Editing a nanobody against a Campylobacter ASCH domain-containing protein

The target is an ASCH domain-containing protein from Campylobacter, or possibly one domain of it.

Target sequence: MNLEEKIKILTAYEEGKTIETYYRSEGKWCKINQDVWDFEDGTYRVKSDRDTKFKVGDTLVFKDSEEGLCPMTYTITDIDETNYKFEYTSPTAIEEVDKDFINERDVLWYFEIYDYISKEYSMYPKRITRAELEKEYASKHDTFRWKPIYALGFKLKEN

Starting nanobody, numbered sequentially along the chain: QVQLQESGGGLVQAGDSLRLSCAASGRITSSYVLGWFRQAPGKEREFVAASPVLPMYGDSVKGRFTISRNNAKNTVYLQMNSLKPEDTAVYYCVAALPGGFSPGSSDFAYGYWGQGTQVTVSS

Predicted complex (target, then binder):
């Protein structure tokens, strides 16, 4: 790391921000527990304290996906200071993703419903968000499961 | 009914760059994923790159290859930099709707394939 990068890391640490180091044995970033720095061999970053629109594990769709067609989905695997990260893609700027993408939980899908008692599948009779469907089935969730029918595509909610 | 025509293959030396093109025609929309798979002799087909809204790359080419798309021409390009002998393969242009596309597999079920273009990288 160059001097400017070291100063940035140490300044953030003194400000009380969470610092992570990369553990090669685990292939992931971990929070540091001690004030022991190895800038020669260690790799450090400030854990993002940004209040990002999306979180790790969120599955996104492109807002302008063609209606009636199965959309591409993108699941966030990591977030750094400036980018969301996805499997198979290059890191993508947070601002671009926030502008053009939406959480799959917030779009209107048709849902396949499975009834564990009757052991039958049905289709929920209208497009609905995952969040609204979960709320409707809150008292019955242990006897039903639901899955969006990606092949039928989604629609955006109107304002 | 989508037709795919590849161009730009050839013989190059290790370290060289090469640009492949694929023109798609027929019943194609911007919703089609356009991309590239490759097959070396005696190996399974390997995912190389795809150009949905966020470009996707196979691990073996990430950082060296760049996919781009011109929707007005229905053409996808593969810029291949820092070529290695292990990049030697027949490169196939593919087109599929997203439901038929799987970037982690050696194939996908409901796609269209070009005839392929040979890329040979000598040491």
């Amino acid at each position: 790391m160059n001097l400017e990068e070291k100063i940035k890391i140490l300044t953030a640490y003194e400000e009380g921000k969470t610092i992570e180091t990369y553990y090669r044995s685990e292939g992931k970033w971990c929070k540091i527990n001690q004030d022991v720095w190895d800038f020669e061999d260690g790799t450090y970053r400030v854990k993002s304290d940004r209040d990002t629109k999306f979180k790790v594990g969120d599955t996104l769709v492109f807002k302008d996906s063609e209606e009636g067609l199965c959309p591409m989905t993108y699941t966030i695997t990591d977030i750094d200071e400036t980018n969301y990260k996805f499997e198979y893609t290059s890191p993508t700027a947070i601002e671009e993703v926030d502008k053009d993408f939406i959480n799959e939980r917030d779009v209107l899908w048709y849902f396949e419903i499975y009834d564990y008692i009757s052991k039958e599948y049905s289709m929920y009779p209208k497009r609905i968000t995952r969040a609204e469907l979960e709320k409707e089935y809150a008292s019955k969730h242990d006897t039903f499961r639901w899955k969006p029918i990606y092949a039928l595509g989604f629609k955006l909610k109107e304002n | 009914q989508v037709q795919l025509q590849e161009s730009g293959g050839g013989l190059v030396q290790a370290g060289d760059s090469l640009r492949l093109s694929c023109a798609a025609s027929g019943r194609i929309t911007s919703s089609y994923v356009l991309g590239w798979f490759r097959q070396a002799p005696g190996k399974e087909r390997e995912f190389v790159a795809a150009s949905p809204v966020l470009p996707m790359y196979g691990d073996s080419v990430k950082g060296r290859f760049t996919i781009s798309r011109n929707n007005a021409k229905n053409t996808v390009y593969l810029q291949m930099n820092s070529l290695k002998p292990e990049d030697t393969a027949v490169y196939y242009c593919v087109a599929a709707l997203p439901g038929g596309f799987s970037p982690g597999s050696s194939d996908f079920a409901y796609g269209y394939w070009g005839q392929g273009t040979q890329v040979t990288v000598s040491s």

All structures and outcomes here are computed predictions, and none has been tested by experiment.

1. Problem: The starting nanobody is the first reference. In its CDR2, Leu54 rests against target Tyr74, Phe86, Thr89 and Phe101 and makes a backbone hydrogen bond to Tyr74, while Tyr57 pairs backbone to backbone with target Tyr88. What do L54T and Y57W do together? Solution: They are predicted to destabilize the complex greatly, leaving no reliable binding arrangement. Small, polar threonine probably cannot fill leucine's largely aromatic site, although the bulky tryptophan may contribute.

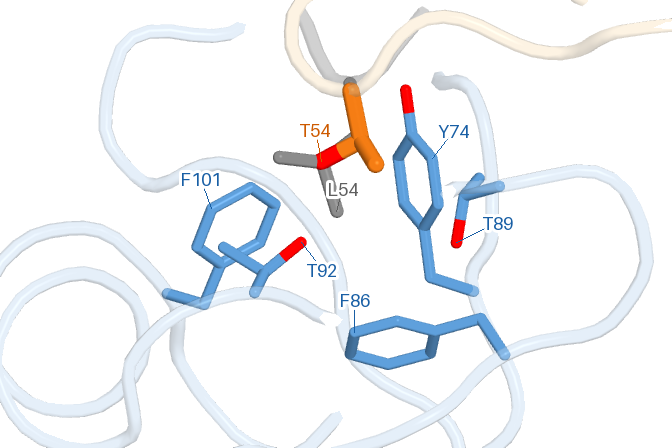
L54T laid onto the reference pose near target Tyr74, Phe86, Thr89 and Phe101, with the old side chain gray, the new one orange and target residues blue. These views use one predicted model apiece and draw its polar contacts as dashes; the text follows the consensus of the predictions, so the two can differ.

2. Problem: Binder Val53, in CDR2, lies against target Phe62 and Phe101 and has a backbone hydrogen bond to Tyr74. The binder's own Phe101, in CDR3, grazes target Met72. How does V53S with F101Y fare? Solution: The variant is expected to be a much weaker binder, and its position on the target is uncertain. Both edits add a hydroxyl near nonpolar surface. Losing valine's contact with the aromatic rings seems the likelier cause, but the edits are not separated.

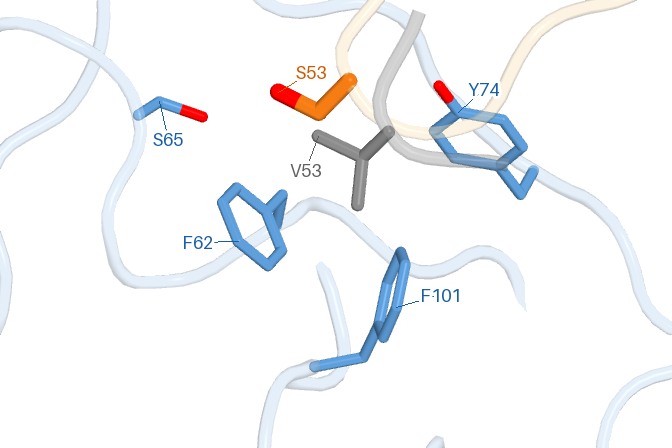
V53S beside target Phe62, Ser65, Tyr74 and Phe101.

3. Problem: L54I and Y57H alter the binder residues facing target Tyr74 and Tyr88. P98R replaces a CDR3 proline that sits on target Cys70, Pro71 and Met72. What follows? Solution: A large predicted loss follows, with no dependable contacts to inspect. Isoleucine remains hydrophobic but branches closer to the backbone, so it may fit differently, and arginine brings a long, charged chain to a mostly nonpolar patch. Any of the three edits could be responsible.

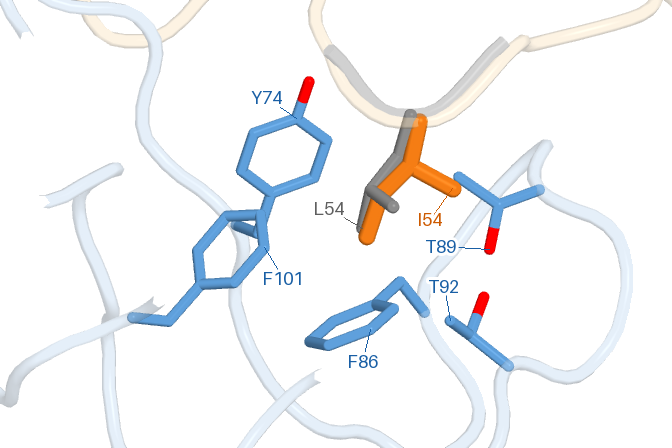
L54I among target Tyr74, Phe86, Thr89, Thr92 and Phe101.

4. Problem: Y57F removes a hydroxyl from the residue paired with target Tyr88. A96R changes a CDR3 alanine with no lasting target contact, and P98G removes the ring lying on target Cys70, Pro71 and Met72. How does this compare with the reference? Solution: It is predicted to bind worse, and it cannot be placed with confidence. Glycine may loosen the loop, or arginine may crowd its base. The part played by Phe57 is unknown.

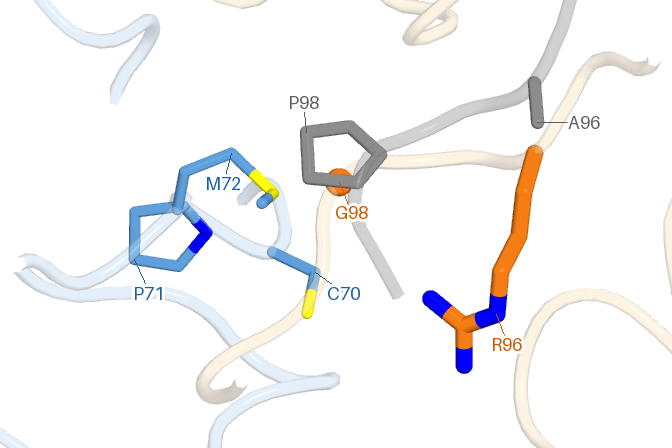
P98G and A96R with target Cys70, Pro71 and Met72.

5. Problem: Binder Thr29, in CDR1, only brushes target Glu66. In CDR3, Pro103 leans on target Tyr88, which Gly104 just reaches. What is the effect of T29S, P103A and G104F? Solution: The set is predicted to destabilize the complex severely, and no clear docking emerges. Alanine gives up proline's rigidity and some contact surface, while a stiff phenyl ring may be hard to accommodate next door. Neither explanation is tested alone.

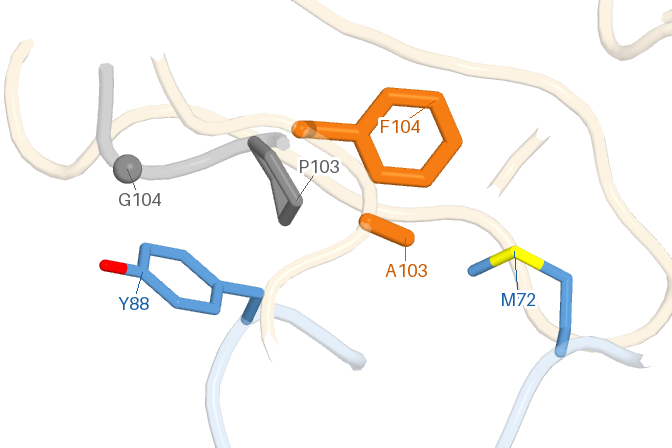
P103A and G104F laid onto the reference pose, with target Met72 and Tyr88.

6. Problem: L54Y puts an aromatic ring where binder Leu54 meets target Tyr74, Phe86, Thr89 and Phe101. Y57E and G104S change the residues that respectively bond to and skim target Tyr88. Is a stronger or weaker binder expected? Solution: A far weaker one is expected, with no trustworthy placement. Tyrosine may be too large for leucine's site, and glutamate adds a negative charge near a target loop containing Glu87. Their shares cannot be told apart.

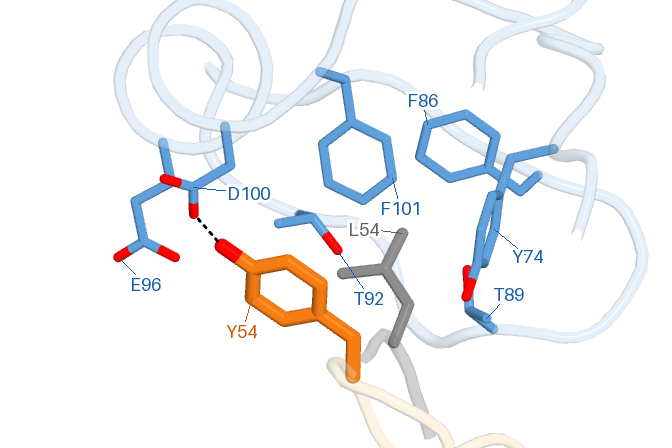
L54Y with nearby target residues, including Tyr74, Phe86, Glu96, Asp100 and Phe101.

7. Problem: V53D is made alone, at the binder valine that contacts target Phe62 and Phe101 and hydrogen-bonds through the backbone to Tyr74. What happens? Solution: The nanobody is predicted to bind much worse and has no well-defined pose. Here the effect belongs to one position. Burying a carboxylate against aromatic rings is probably costly, and a need for a nonpolar side chain would also fit the serine variant in round 2.

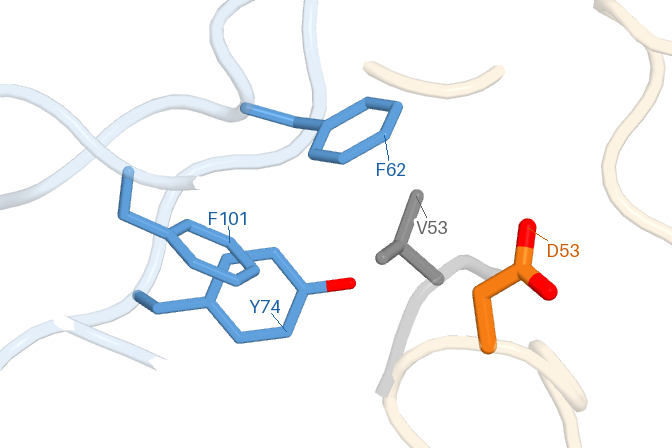
V53D laid onto the reference pose, beside target Phe62, Tyr74 and Phe101.

8. Problem: G100Y and G104L give side chains to two CDR3 glycines. Gly100 has no consistent target contact, and Gly104 lightly touches target Tyr88. What is the result? Solution: The pair is predicted to stabilize the complex, and this design becomes the reference. Leu104 now lies against target Tyr88, Tyr100 grazes target Cys70 and Ala151, and binder Gly99 gains a hydrogen bond between its backbone and that of Cys70. Binder Met56 loses its packing with target Met72 and Tyr74, as does Pro98 with Cys70. The new contacts and a less flexible loop plausibly outweigh those losses, though neither edit can take the credit alone.

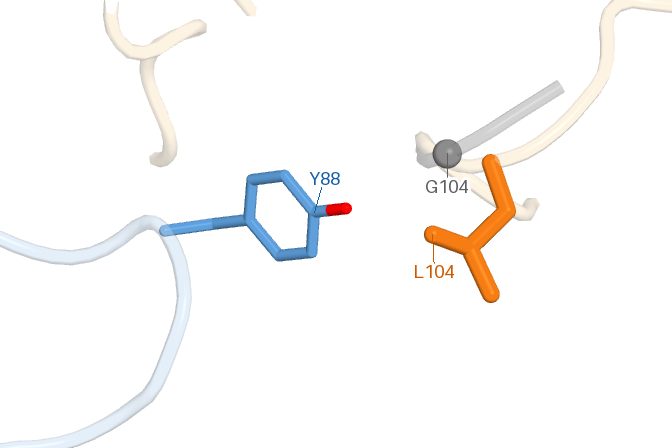
G104L next to target Tyr88.

9. Problem: The reference now carries Tyr100 and Leu104. Y57V and L104T shrink the residues that bond to and rest on target Tyr88, while A109E changes a CDR3 position without steady target contact. How does the variant fare? Solution: Predicted binding is about the same, so the edits are not kept. Val57 preserves the backbone hydrogen bond, Thr104 still meets Tyr88, and binder Leu97 gains contact with target Leu69. A bond between backbones need not depend on the side chain, which may explain why the ring at 57 is dispensable here.

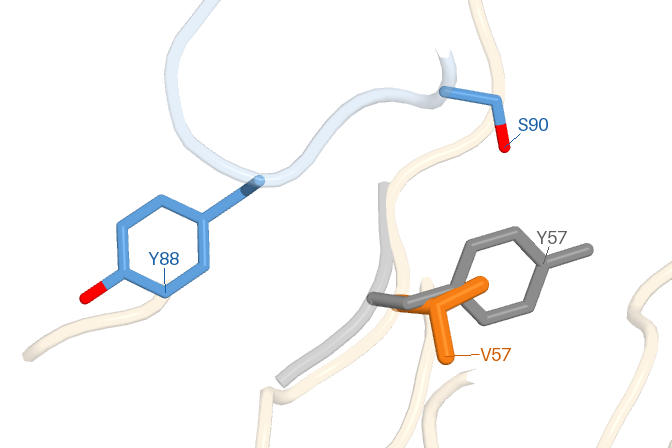
Y57V near target Tyr88 and Ser90.

10. Problem: Binder Pro52, in CDR2, and Pro98 both contact target Met72, while Tyr100 skims target Cys70 and Ala151. What comes of trimming them with P52A, P98G and Y100G? Solution: The result is a predicted loss. Ala52 still meets Met72, and binder Met56 regains target Met72 and Tyr74. However, Gly98 only brushes target Cys70 and Tyr150, and Gly100 only brushes Thr73 and Tyr150. The glycines probably leave CDR3 more mobile and with less surface to offer.

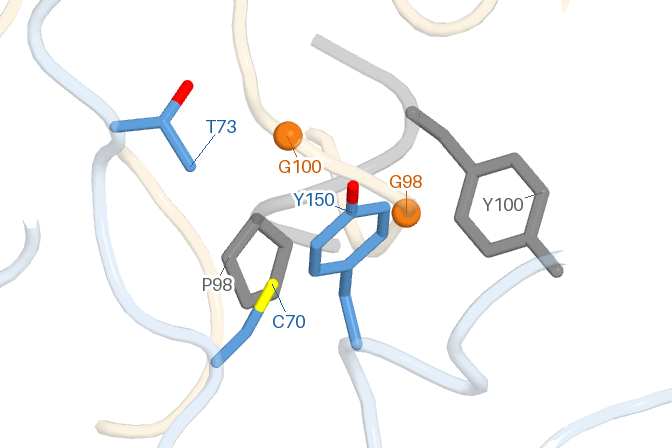
P98G and Y100G, with the old binder laid onto the new pose near target Cys70, Thr73 and Tyr150.

11. Problem: Y57E and P103Y both concern target Tyr88, which pairs with the backbone of binder Tyr57 and supports the ring of Pro103. How does the complex respond? Solution: The edits are predicted to destabilize it greatly, and no convincing bound arrangement remains. Glu57 also appears in round 6, and Pro103 is also replaced in round 5, both large predicted losses. An unwelcome charge and a reshaped CDR3 are therefore both plausible causes.

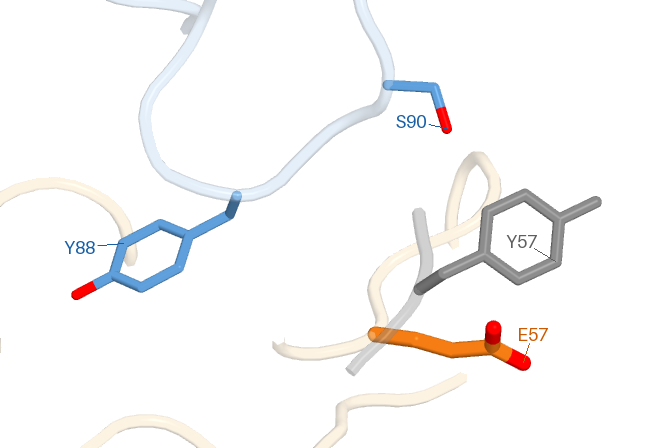
Y57E near target Tyr88 and Ser90.

12. Problem: P52A is now made by itself, removing the CDR2 proline ring that rests on target Met72. What does it do? Solution: Predicted binding is essentially unchanged, and the reference stays. Ala52 makes only glancing contact with target Met72 and Tyr74, while binder Leu54 gains packing against target Thr89. These small shifts may cancel, which suggests that the loss in round 10 owes more to the glycines.

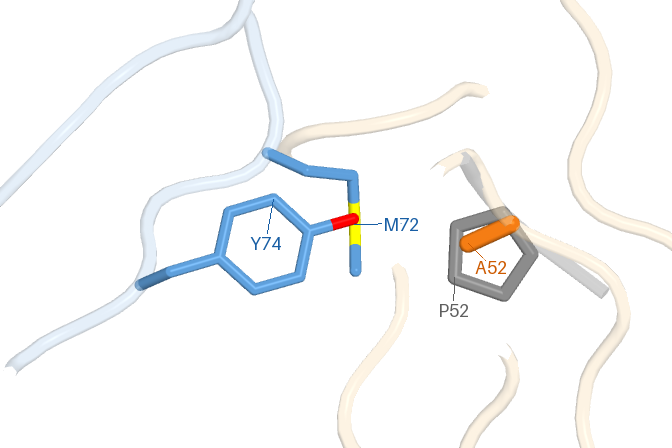
P52A beside target Met72 and Tyr74.

13. Problem: A96V adds two methyl groups near the start of CDR3, where binder Ala96 has no persistent contact with the target. What is the outcome? Solution: The variant is predicted to bind better and becomes the reference. Val96 makes no steady target contact either, so the contacts do not explain the gain. A modest nonpolar side chain might support the loop from within, in a way that the long, charged arginine of round 4 might not.

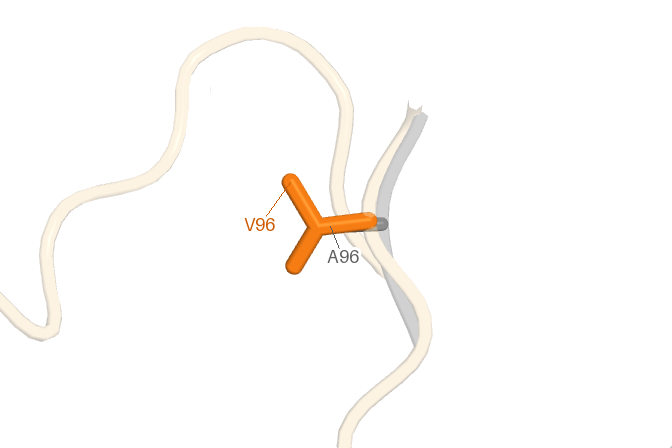
A96V in the binder, with no target residue close enough to be drawn.

14. Problem: With Val96 carried forward, binder Pro52 still lies on target Met72. What does P52A do in this setting? Solution: Again there is no clear predicted gain or loss, and the edit is not retained. Alanine just reaches target Met72 and Tyr74, and binder Leu54 picks up target Thr89. The repeat suggests that either small side chain serves at position 52.

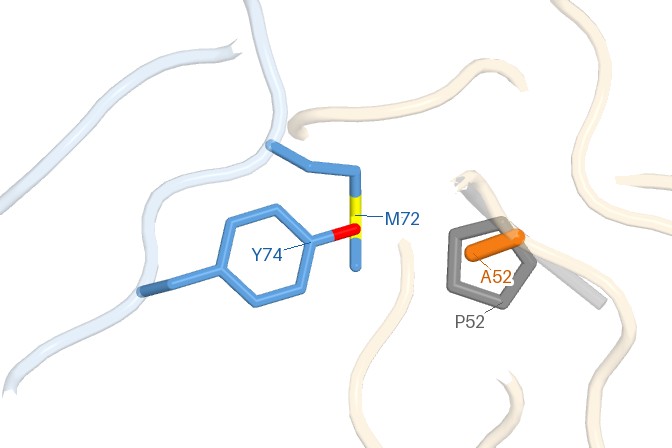
P52A in the Val96 design, with target Met72 and Tyr74.

15. Problem: In the present reference, binder Pro98 contacts target Leu69, Tyr100 sits against Cys70, and Pro103 rests on Tyr88. What do P98G, Y100G and P103F do together? Solution: This design is expected to be a far weaker binder, and its pose is unresolved. Removing both prolines and the tyrosine probably costs CDR3 its shape as well as its packing. That agrees with rounds 5, 10 and 11, although none isolates these positions.

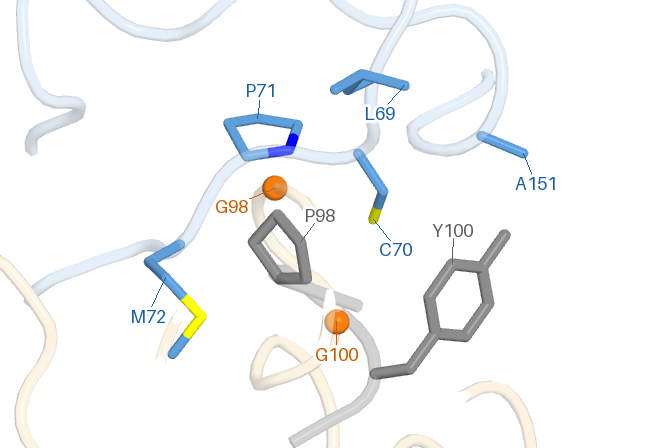
P98G and Y100G with target Leu69, Cys70, Pro71, Met72 and Ala151.

16. Problem: Binder Pro52 lies on target Met72, Pro55 in CDR2 grazes target Tyr88, Thr89 and Ser90, and Leu104 presses against Tyr88. How does the combination P52A, P55N and L104D fare? Solution: It brings a predicted gain and becomes the reference. Asp104 keeps the packing against Tyr88 and adds a hydrogen bond to it, despite lying near the like charge of target Glu87. Asn55 has the same light contacts as proline, and Ala52 brushes target Tyr74. Binder Leu54 regains its backbone hydrogen bond to Tyr74 and its contact with Thr89. The added bonds may outweigh the repulsion. Since P52A alone is neutral, the other edits or the combination probably account for the gain.

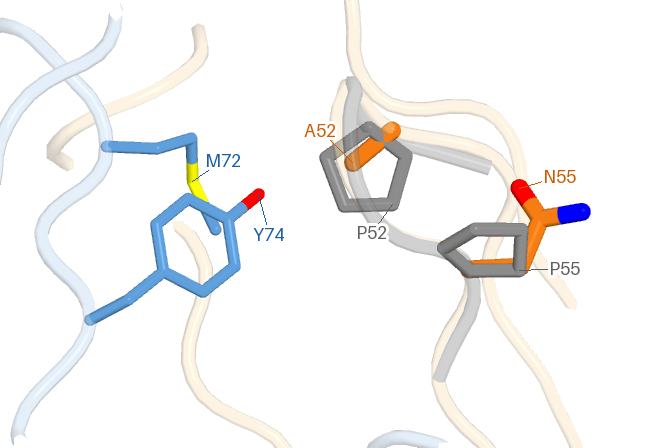
P55N and P52A with target Met72 and Tyr74.

17. Problem: Binder Ser31, in CDR1, hydrogen-bonds to target Glu66. Tyr57 pairs with the backbone of target Tyr88, and Asp104 both touches and hydrogen-bonds to that residue, close to Glu87. What follows from S31N, Y57M and D104T? Solution: The variant is predicted to bind worse, so the reference stands. Asn31 keeps the bond and adds packing with target Glu66 and Leu69, and Met57 retains the backbone pairing. Thr104 still touches Tyr88 but lacks the hydrogen bond, and binder Leu54 loses target Thr89. These losses may matter more than relief of the charge repulsion, though no edit is isolated.

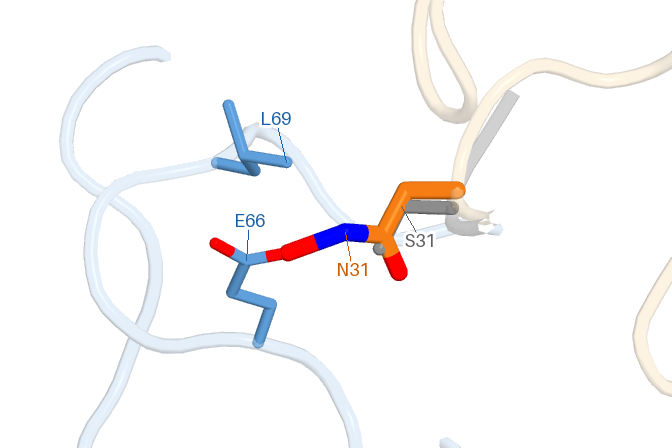
S31N beside target Glu66 and Leu69.

The best design overall comes from round 16. It carries P52A, P55N, A96V, G100Y and G104D relative to the starting nanobody and is predicted to bind far better, with moderate confidence in the modelled interface.

Final sequence: QVQLQESGGGLVQAGDSLRLSCAASGRITSSYVLGWFRQAPGKEREFVAASAVLNMYGDSVKGRFTISRNNAKNTVYLQMNSLKPEDTAVYYCVAVLPGYFSPDSSDFAYGYWGQGTQVTVSS

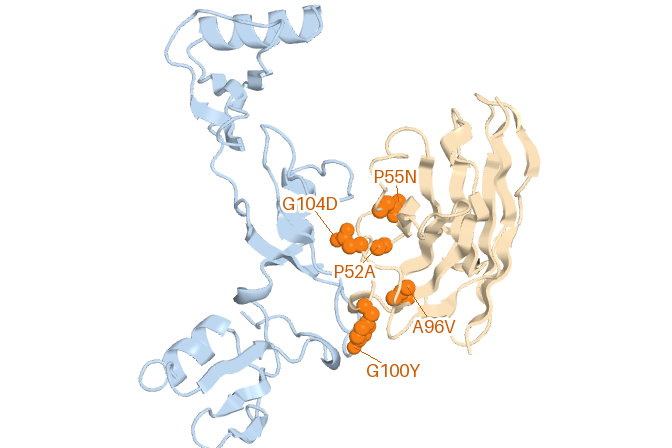
The whole final complex, with the target pale blue, the binder pale orange and side chains that differ from the start as orange spheres.

Against this target, the predictions favor a CDR2 with medium-sized hydrophobic side chains at 53 and 54. Binder Val53 covers target Phe62, Tyr74 and Phe101, while Leu54 fits against Tyr74, Phe86, Thr89 and Phe101. Binder Val33, Met56, Pro98 and Phe101 provide nonpolar surface around target Met72, and Ser31 supplies a hydrogen bond to target Glu66. Position 52 accepts proline or alanine. Position 57 bonds through its backbone and tolerates valine in the one combination tried.

In CDR3, the predictions favor valine at 96, prolines at 98 and 103, and tyrosine at 100 beside the backbone bond from Gly99 to target Cys70. At 104 they favor a side chain that rests on target Tyr88 and preferably hydrogen-bonds to it, joining binder Phe47, Met56 and Pro103 around that residue. Of these CDR3 preferences, only Val96 is tested alone.

The clearest thing to avoid is aspartate at 53. On the less direct evidence of combined edits, the predictions also disfavor serine there, replacing Leu54 or Pro103, glutamate at 57, and stripping positions 98 and 100 down to glycine.